Q: The target is a GIY-YIG domain-containing protein from Prevotellaceae.

Target sequence: MIQVFANMKRPVGLRRIILQQNQQTANMKKNCWVYILKNKTGEFIIGFSLDMDKKFTEISTRKEKLYYLRPFEEPFDGLAHKHLLDSLSQETISFLVQRNREQTEIYKEVFQKTQ

Starting minibinder: MERRFELTPEERRARARAIELKYSDEPIDDEGYRELVRAAKAVADRTNIRILAEELGEDPEEVLERFKREGPLSPKPSDRELEREAAEAVRALR

Predicted structure:
Amino acid sequence: MIQVFANMKRPVGLRRIILQQNQQTANMKKNCWVYILKNKTGEFIIGFSLDMDKKFTEISTRKEKLYYLRPFEEPFDGLAHKHLLDSLSQETISFLVQRNREQTEIYKEVFQKTQ
Amino acid sequence: MERRFELTPEERRARARAIELKYSDEPIDDEGYRELVRAAKAVADRTNIRILAEELGEDPEEVLERFKREGPLSPKPSDRELEREAAEAVRALR
């Protein structure tokens, strides 16, 4: 997440802002990701992916709702975070999802197609 | 930063293998991946507590002190549990 700042130092118009966002999107896809879904009984399920673009396509194909996204540059940190979230109660996960909803919607844009 | 979040030599080796997993053209074998999952799960509360506290909107010092007082949010996994979760994670990746 450290590259966004450098690209935003020179705003010259909408076209440049769009190009900076596209570069950040491509870099973000190289990360691994922790994500949260719900199963059919309404329980939150924590997941980890090394290829979130593929996972996002699968989630969309299954028409599942994605409640949380967080990138990690290092897989060890992502797996550790996934397991830490696994240790939380469903009520605590619900609060965490709600508190981070805006950031999750921003991260979803990394994988959304423009068409 | 508190030094008690330092990784053991085994954990550092697992972290190095995780980096290799991300950047390798060759798949990591099942045992290597299970070792990574085992190490990451065993240290999760030591390595990412500040991230969790930020996401919950809580003071990291208070979250850490709660861990010390009450123990981990979940019990440390048994070897059998780690093997089961590692096997499931490998299947989910393939």
């Amino acid at each position: 997440m450290i590259q966004v700042f450098a690209n935003m130092k020179r705003p010259v118009g909408l076209r440049r802002i769009i190009l900076q966002q596209n570069q950040q999107t491509a870099n973000m896809k190289k990360n691994c990701w922790v994500y949260i879904l719900k199963n059919k009984t309404g329980e939150f399920i924590i997941g980890f992916s090394l290829d979130m673009d593929k996972k996002f396509t699968e989630i969309s194909t299954r028409k599942e709702k994605l409640y949380y996204l967080r990138p990690f540059e290092e897989p060890f940190d992502g797996l550790a975070h996934k397991h830490l979230l696994d240790s939380l109660s469903q009520e605590t996960i619900s609060f965490l999802v709600q508190r981070n909803r805006e950031q999750t919607e921003i991260y979803k844009e990394v994988f959304q197609k423009t068409q | 930063m508190e030094r008690r979040f330092e990784l053991t030599p085994e954990e550092r080796r697992a972290r190095a293998r995780a980096i290799e997993l991300k950047y390798s053209d060759e798949p990591i074998d099942d045992e290597g991946y299970r070792e990574l999952v085992r190490a990451a799960k065993a240290v999760a509360d030591r390595t990412n507590i500040r991230i969790l506290a930020e996401e919950l909107g809580e003071d990291p010092e208070e979250v850490l002190e709660r861990f010390k007082r009450e123990g981990p949010l979940s019990p440390k996994p048994s070897d059998r549990e780690l093997e089961r979760e590692a096997a499931e994670a490998v299947r989910a990746l393939r």

Every structure and every gain, loss or tie here is computed rather than measured. What does the binder swap p.Glu11Tyr do?

A: The mutant comes out behind the starting design in the prediction. Glu11, in the binder's first helix, only grazes target Phe76. With tyrosine there, the binder cannot be placed reliably, so contacts offer no explanation.

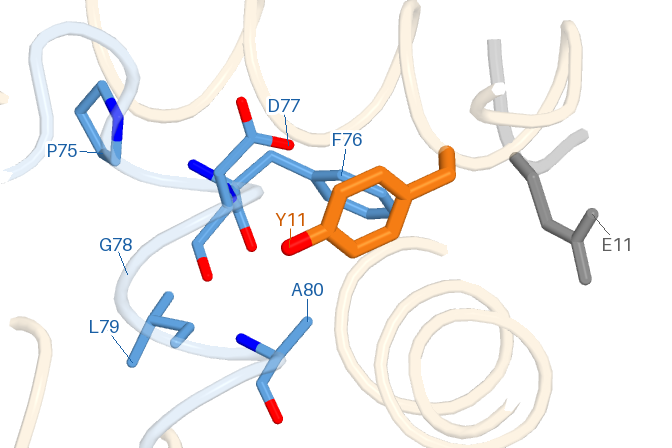
The p.Glu11Tyr mutant laid onto the earlier pose near target Phe76 and Asp77, with the old side chain gray, the new one orange and target residues blue. These views use one predicted model apiece and draw its polar contacts as dashes; the description keeps to bonds found in a majority of the models.

Q: What about p.Ala18Met, in the same helix?

A: Predicted binding is weaker than for the start. The alanine lightly brushes target Pro75 and Phe76. Methionine may be too bulky here, but the mutant's pose is too uncertain to tell.

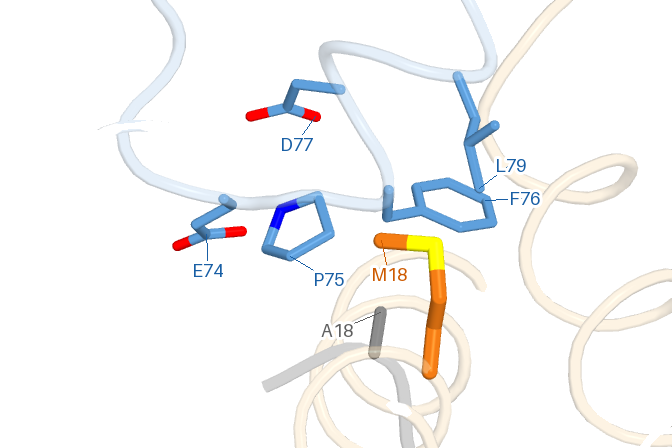
The p.Ala18Met mutant laid onto the earlier pose near target Pro75 and Phe76.

Q: And p.Phe67Leu/p.Ser74Arg?

A: The modelled interface improves, making this the best design so far. In helix 3, leucine rests against target Leu84 as phenylalanine did. In the following loop, arginine, like serine, makes only glancing contact around target Ser87. Elsewhere, binder Arg15 gains a salt bridge to target Asp77. That may help, but neither swap can be credited alone.

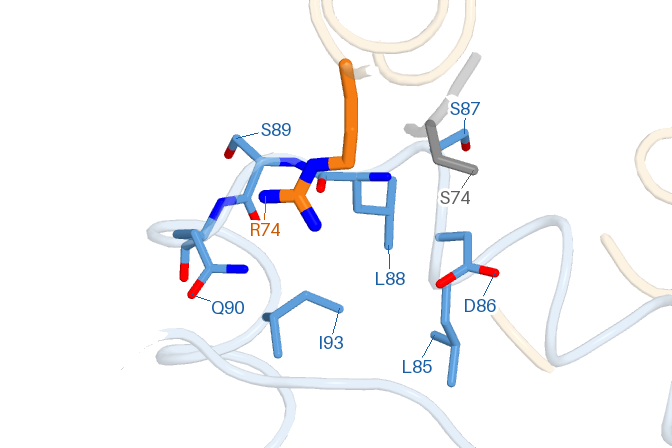
The p.Ser74Arg swap near target Asp86 and Ser87, with the old binder laid onto the new pose.

Q: Keeping both, what does p.Lys22Leu do?

A: It comes out ahead in the prediction and is kept. The helix 1 lysine hydrogen-bonds to the backbone of target Glu73 and touches Pro75. Leucine instead meets target Phe76, and the pose shifts, bringing binder Val43 against target Ala80 and binder Ile49 against target Leu84. A nonpolar side chain plausibly suits that aromatic ring.

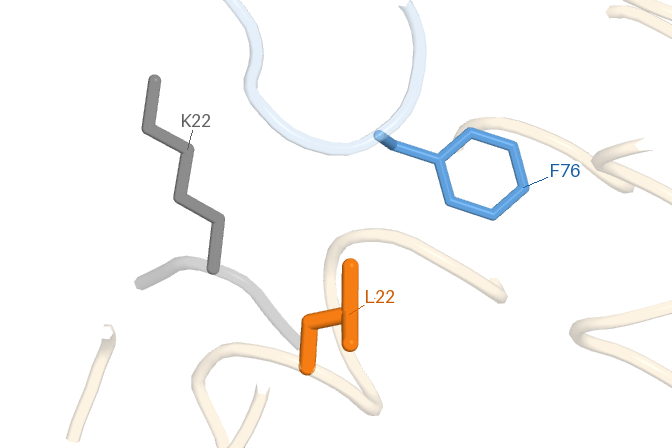
The p.Lys22Leu swap beside target Phe76, with the old binder laid onto the new pose.

Q: How does p.Leu56Ser/p.Leu73Ser fare?

A: Predicted binding is much weaker than for the best design so far. Binder Leu56, in helix 2, lies against target Thr92, Phe95 and Leu96; serine retains Phe95 and adds a backbone hydrogen bond to target Arg99. Binder loop residue 73 loses its contact with target Ser89. Lost nonpolar packing is a likely cause, though the swaps' shares are unknown.

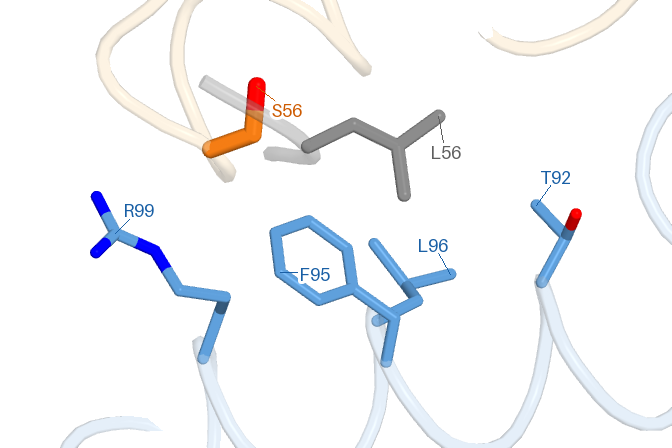
The p.Leu56Ser swap with target Thr92, Phe95, Leu96 and Arg99.

Q: What happens with p.Leu36Lys/p.Arg66Met?

A: The modelled interface deteriorates. In helix 2, lysine loses leucine's faint contact with target Phe76. In helix 3, methionine gives up arginine's hydrogen bond to target Thr92 and merely skims Leu88. The pose shifts, and binder Arg15, Ala18 and Ala39 come off target Phe76. Either swap could be responsible.

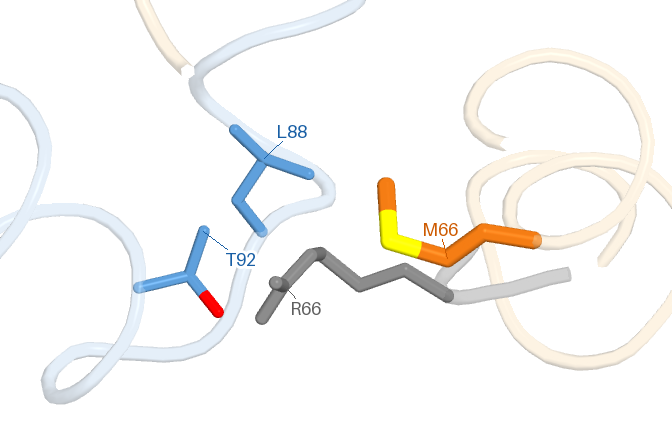
The p.Arg66Met swap with target Leu88 and Thr92.

Q: And p.Ala86Phe, in helix 4?

A: Predicted binding is much stronger, and this becomes the best design so far. Alanine has no lasting contact, whereas phenylalanine reaches target Phe76 and Leu79, probably covering a hydrophobic patch beyond a methyl group's reach. Binder Leu73 also gains a backbone-to-backbone hydrogen bond with target Leu88.

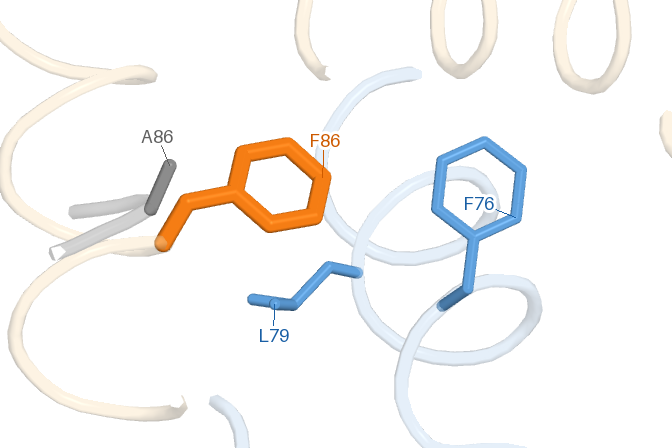
The p.Ala86Phe swap with target Phe76 and Leu79.

Q: With that carried forward, what about p.Lys76Leu?

A: The prediction is essentially unchanged, so lysine stays. This binder loop residue trades a hydrogen bond to target Ser87 for packing against Asp86, while still touching Ser87. The bond appears replaceable.

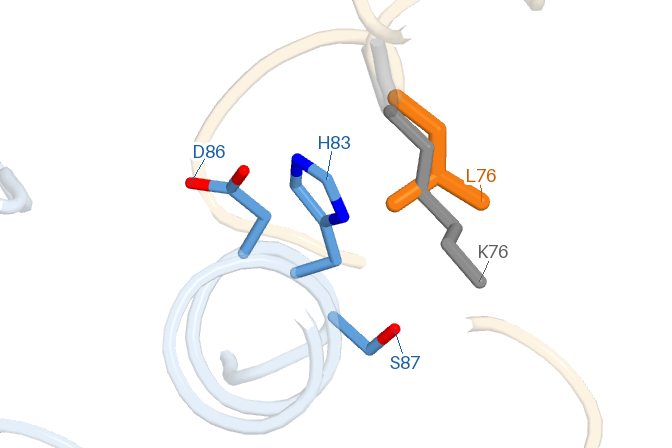
The p.Lys76Leu swap with target His83, Asp86 and Ser87.

Q: What does p.Leu36Asn/p.Ala44Tyr do?

A: This mutant falls far behind in the prediction. Both swaps lie in helix 2. Asparagine loses leucine's light touch on target Phe76. Binder Ala44 sits against target Leu84, while tyrosine meets target Phe76, Asp77 and Ala80, and binder Arg15 and Ala39 lose their packing on Phe76. The large ring may crowd a close fit, although its effect is not isolated.

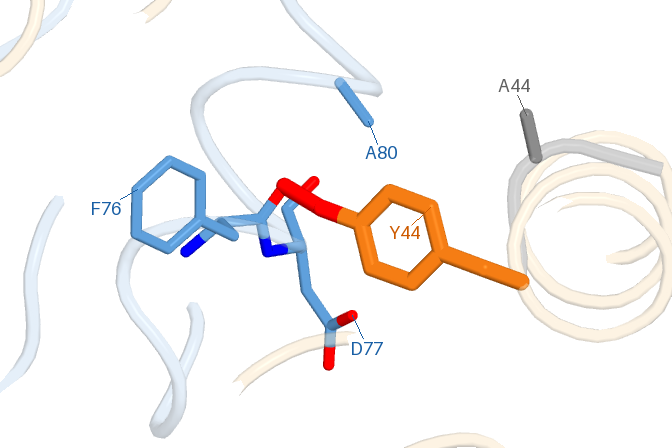
The p.Ala44Tyr swap with target Phe76, Asp77 and Ala80, with the old binder laid onto the new pose.

Q: How about p.Arg15Ile, in helix 1?

A: The modelled interface deteriorates sharply. Arginine both leans on target Phe76 and forms a salt bridge with Asp77. Isoleucine preserves only the packing, which suggests that the charge pair matters.

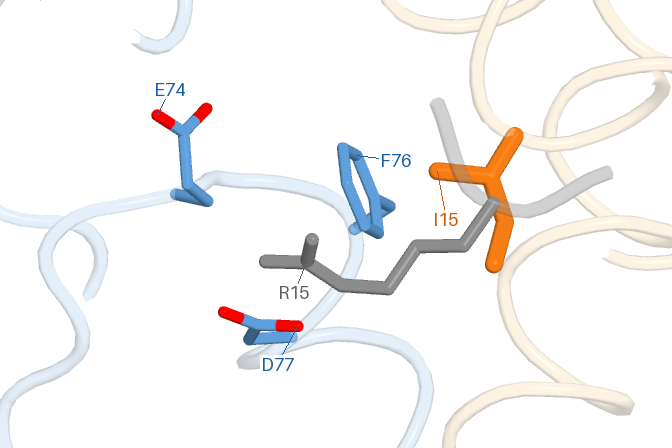
The p.Arg15Ile swap with target Glu74, Phe76 and Asp77.

Q: And p.Leu56Ser/p.Phe86Leu?

A: Predicted binding is weaker. Serine keeps target Phe95 but loses Thr92, Leu96 and the backbone bond to Arg99. Leucine at binder position 86 still reaches target Phe76 but no longer Leu79. Both swaps shrink a hydrophobic side chain, and either may contribute.

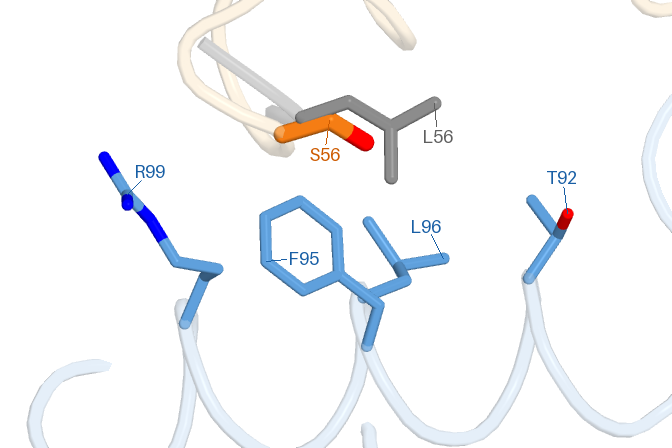
The p.Leu56Ser swap beside target Thr92, Phe95, Leu96 and Arg99.

Q: What comes of p.Arg15Tyr/p.Ala40Asp?

A: It comes out far behind in the prediction. Tyrosine loses arginine's hold on target Phe76 and Asp77. Binder Ala40, in helix 2, nestles against target Phe76 and Ala80; in the shifted pose, aspartate instead forms salt bridges with the target's own Arg10 and Arg15. A charge probably fits that nonpolar patch poorly, but losing the binder's arginine could be enough alone.

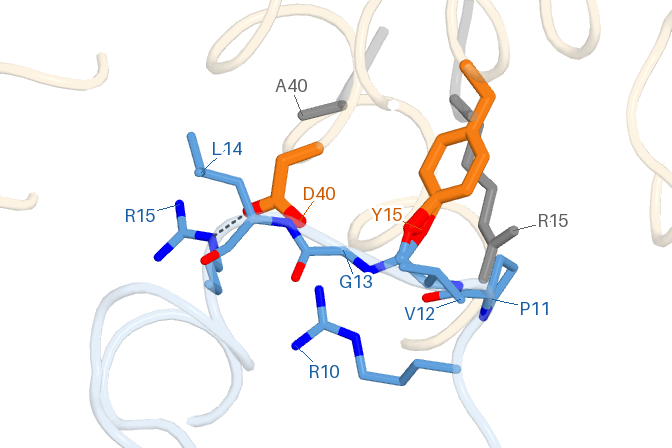
The p.Arg15Tyr/p.Ala40Asp swaps with target Arg10, Leu14 and Arg15, with the old binder laid onto the new pose.

Q: What about p.Glu70Gln, in helix 3?

A: Predicted binding holds about level, and glutamate stays. Both side chains hydrogen-bond to target Ser89 and Thr92. Glutamine replaces a like-charge encounter with target Glu91 by a hydrogen bond, so that repulsion seems to cost little.

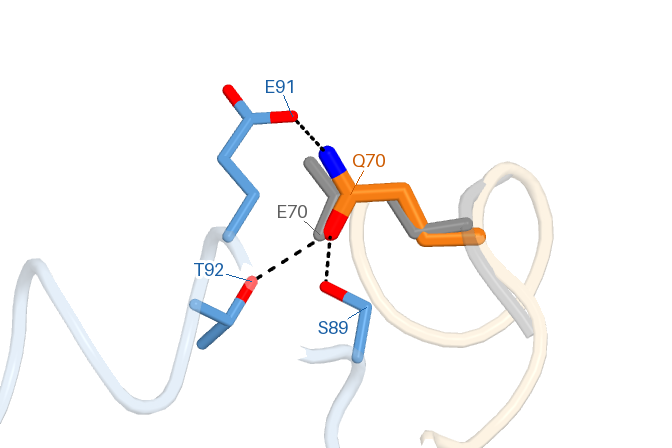
The p.Glu70Gln swap with target Ser89, Glu91 and Thr92.

Q: How does p.Leu82Lys compare?

A: The modelled interface deteriorates. The helix 4 leucine lies against target His83, which lysine scarcely reaches, and binder Leu73 loses its backbone bond to target Leu88. A branched nonpolar side chain may cover the histidine ring better than a flexible, charged one.

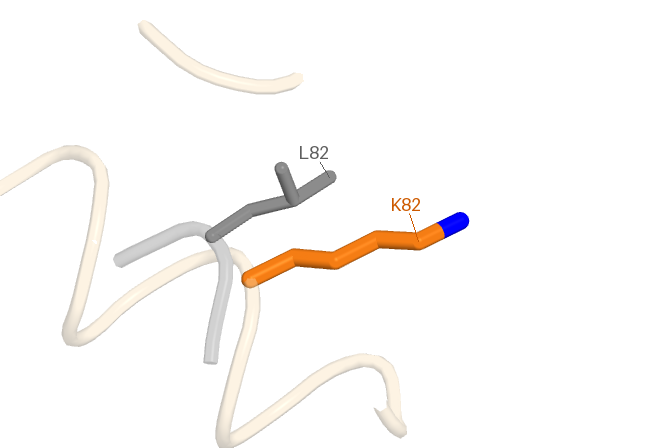
The p.Leu82Lys swap, with the old binder laid onto the new pose.

Q: And p.Arg15Lys?

A: It roughly ties in the prediction, so arginine remains. Lysine keeps both the packing against target Phe76 and the salt bridge to Asp77. Set beside the isoleucine mutant, this points to positive charge as the useful feature.

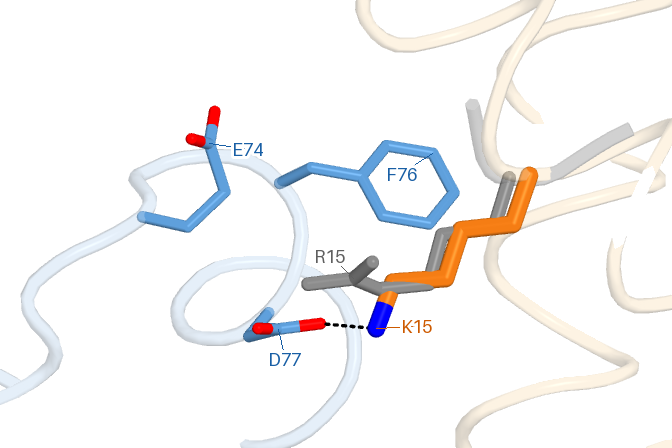
The p.Arg15Lys swap with target Glu74, Phe76 and Asp77.

Q: What does p.Ile51Tyr/p.Leu56Ser do?

A: Predicted binding is much weaker. In helix 2, isoleucine touches target Arg70, Phe72 and His81, and tyrosine loses His81. Serine again loses target Thr92 and Leu96, while binder Asn48 loses its bond to the backbone of target Asp77. Every mutant carrying p.Leu56Ser falls behind, which implicates that swap, though it never appears alone.

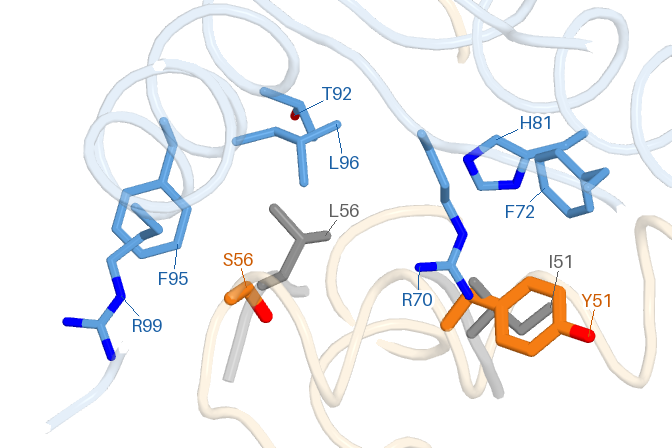
The p.Ile51Tyr/p.Leu56Ser swaps with target Arg70, Phe72, His81, Thr92, Phe95 and Leu96.

Q: How about p.Phe86Tyr?

A: It comes out behind in the prediction. Tyrosine keeps target Phe76 and Leu79 and adds His83, so its own contacts do not explain the result. Its hydroxyl may be awkward to bury; elsewhere, binder Leu67 and Pro72 come away from target Ser87.

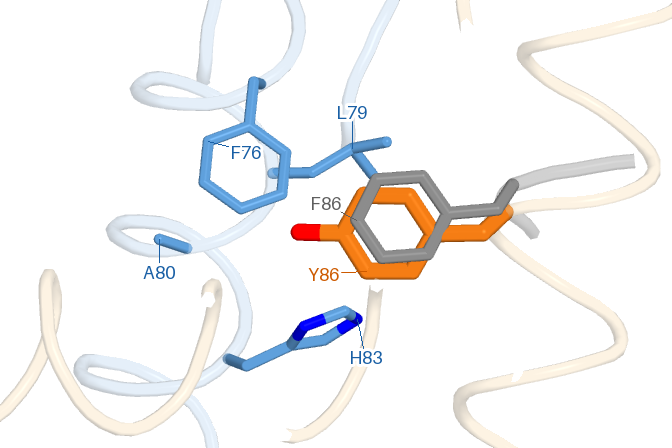
The p.Phe86Tyr swap with target Phe76, Leu79 and His83.

Q: Which design is best overall?

A: The one carrying p.Lys22Leu/p.Phe67Leu/p.Ser74Arg/p.Ala86Phe. It comes out far ahead of the start in the prediction, with a confidently modelled interface.

Its sequence: MERRFELTPEERRARARAIELLYSDEPIDDEGYRELVRAAKAVADRTNIRILAEELGEDPEEVLERLKREGPLRPKPSDRELEREFAEAVRALR

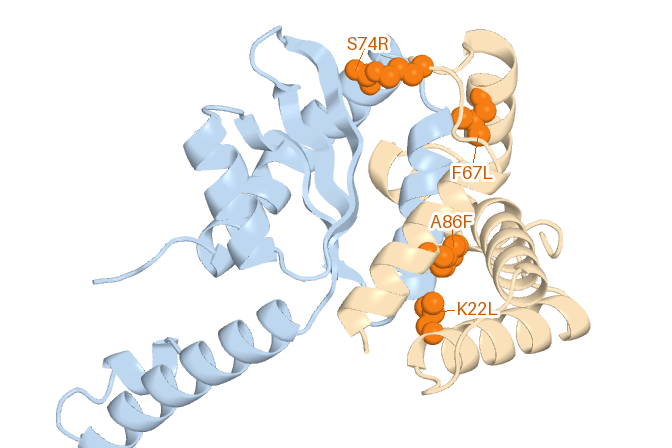
The whole final complex, with the target pale blue, the binder pale orange and side chains that differ from the start as orange spheres.

Q: What does this target want from a binder?

A: The predictions favor nonpolar cover around target Phe76, Leu79 and Ala80, supplied by binder Leu22 and Phe86 alongside the smaller Ala18, Ala39, Ala40 and Val43. Next to that patch, they favor arginine or lysine at binder position 15 to pair with target Asp77, and leucine at 82 against target His83.

Binder helix 2 carries much of the remaining modelled interface. Its Ile49, Ile51, Leu52 and Leu56 cover a target surface including His81, Leu84, Phe95 and Leu96. Binder Asn48 and Glu55 add polar links to target Asp77 and Arg70, though neither is varied here. Binder positions 70 and 76 tolerate glutamine and leucine respectively.

The predictions argue against removing the charge at binder position 15, adding bulk at 11 or 18, and placing lysine at 82 or tyrosine at 86. With less certainty, since these swaps come in pairs, they also disfavor aspartate at 40, a large ring at 44 and serine at 56.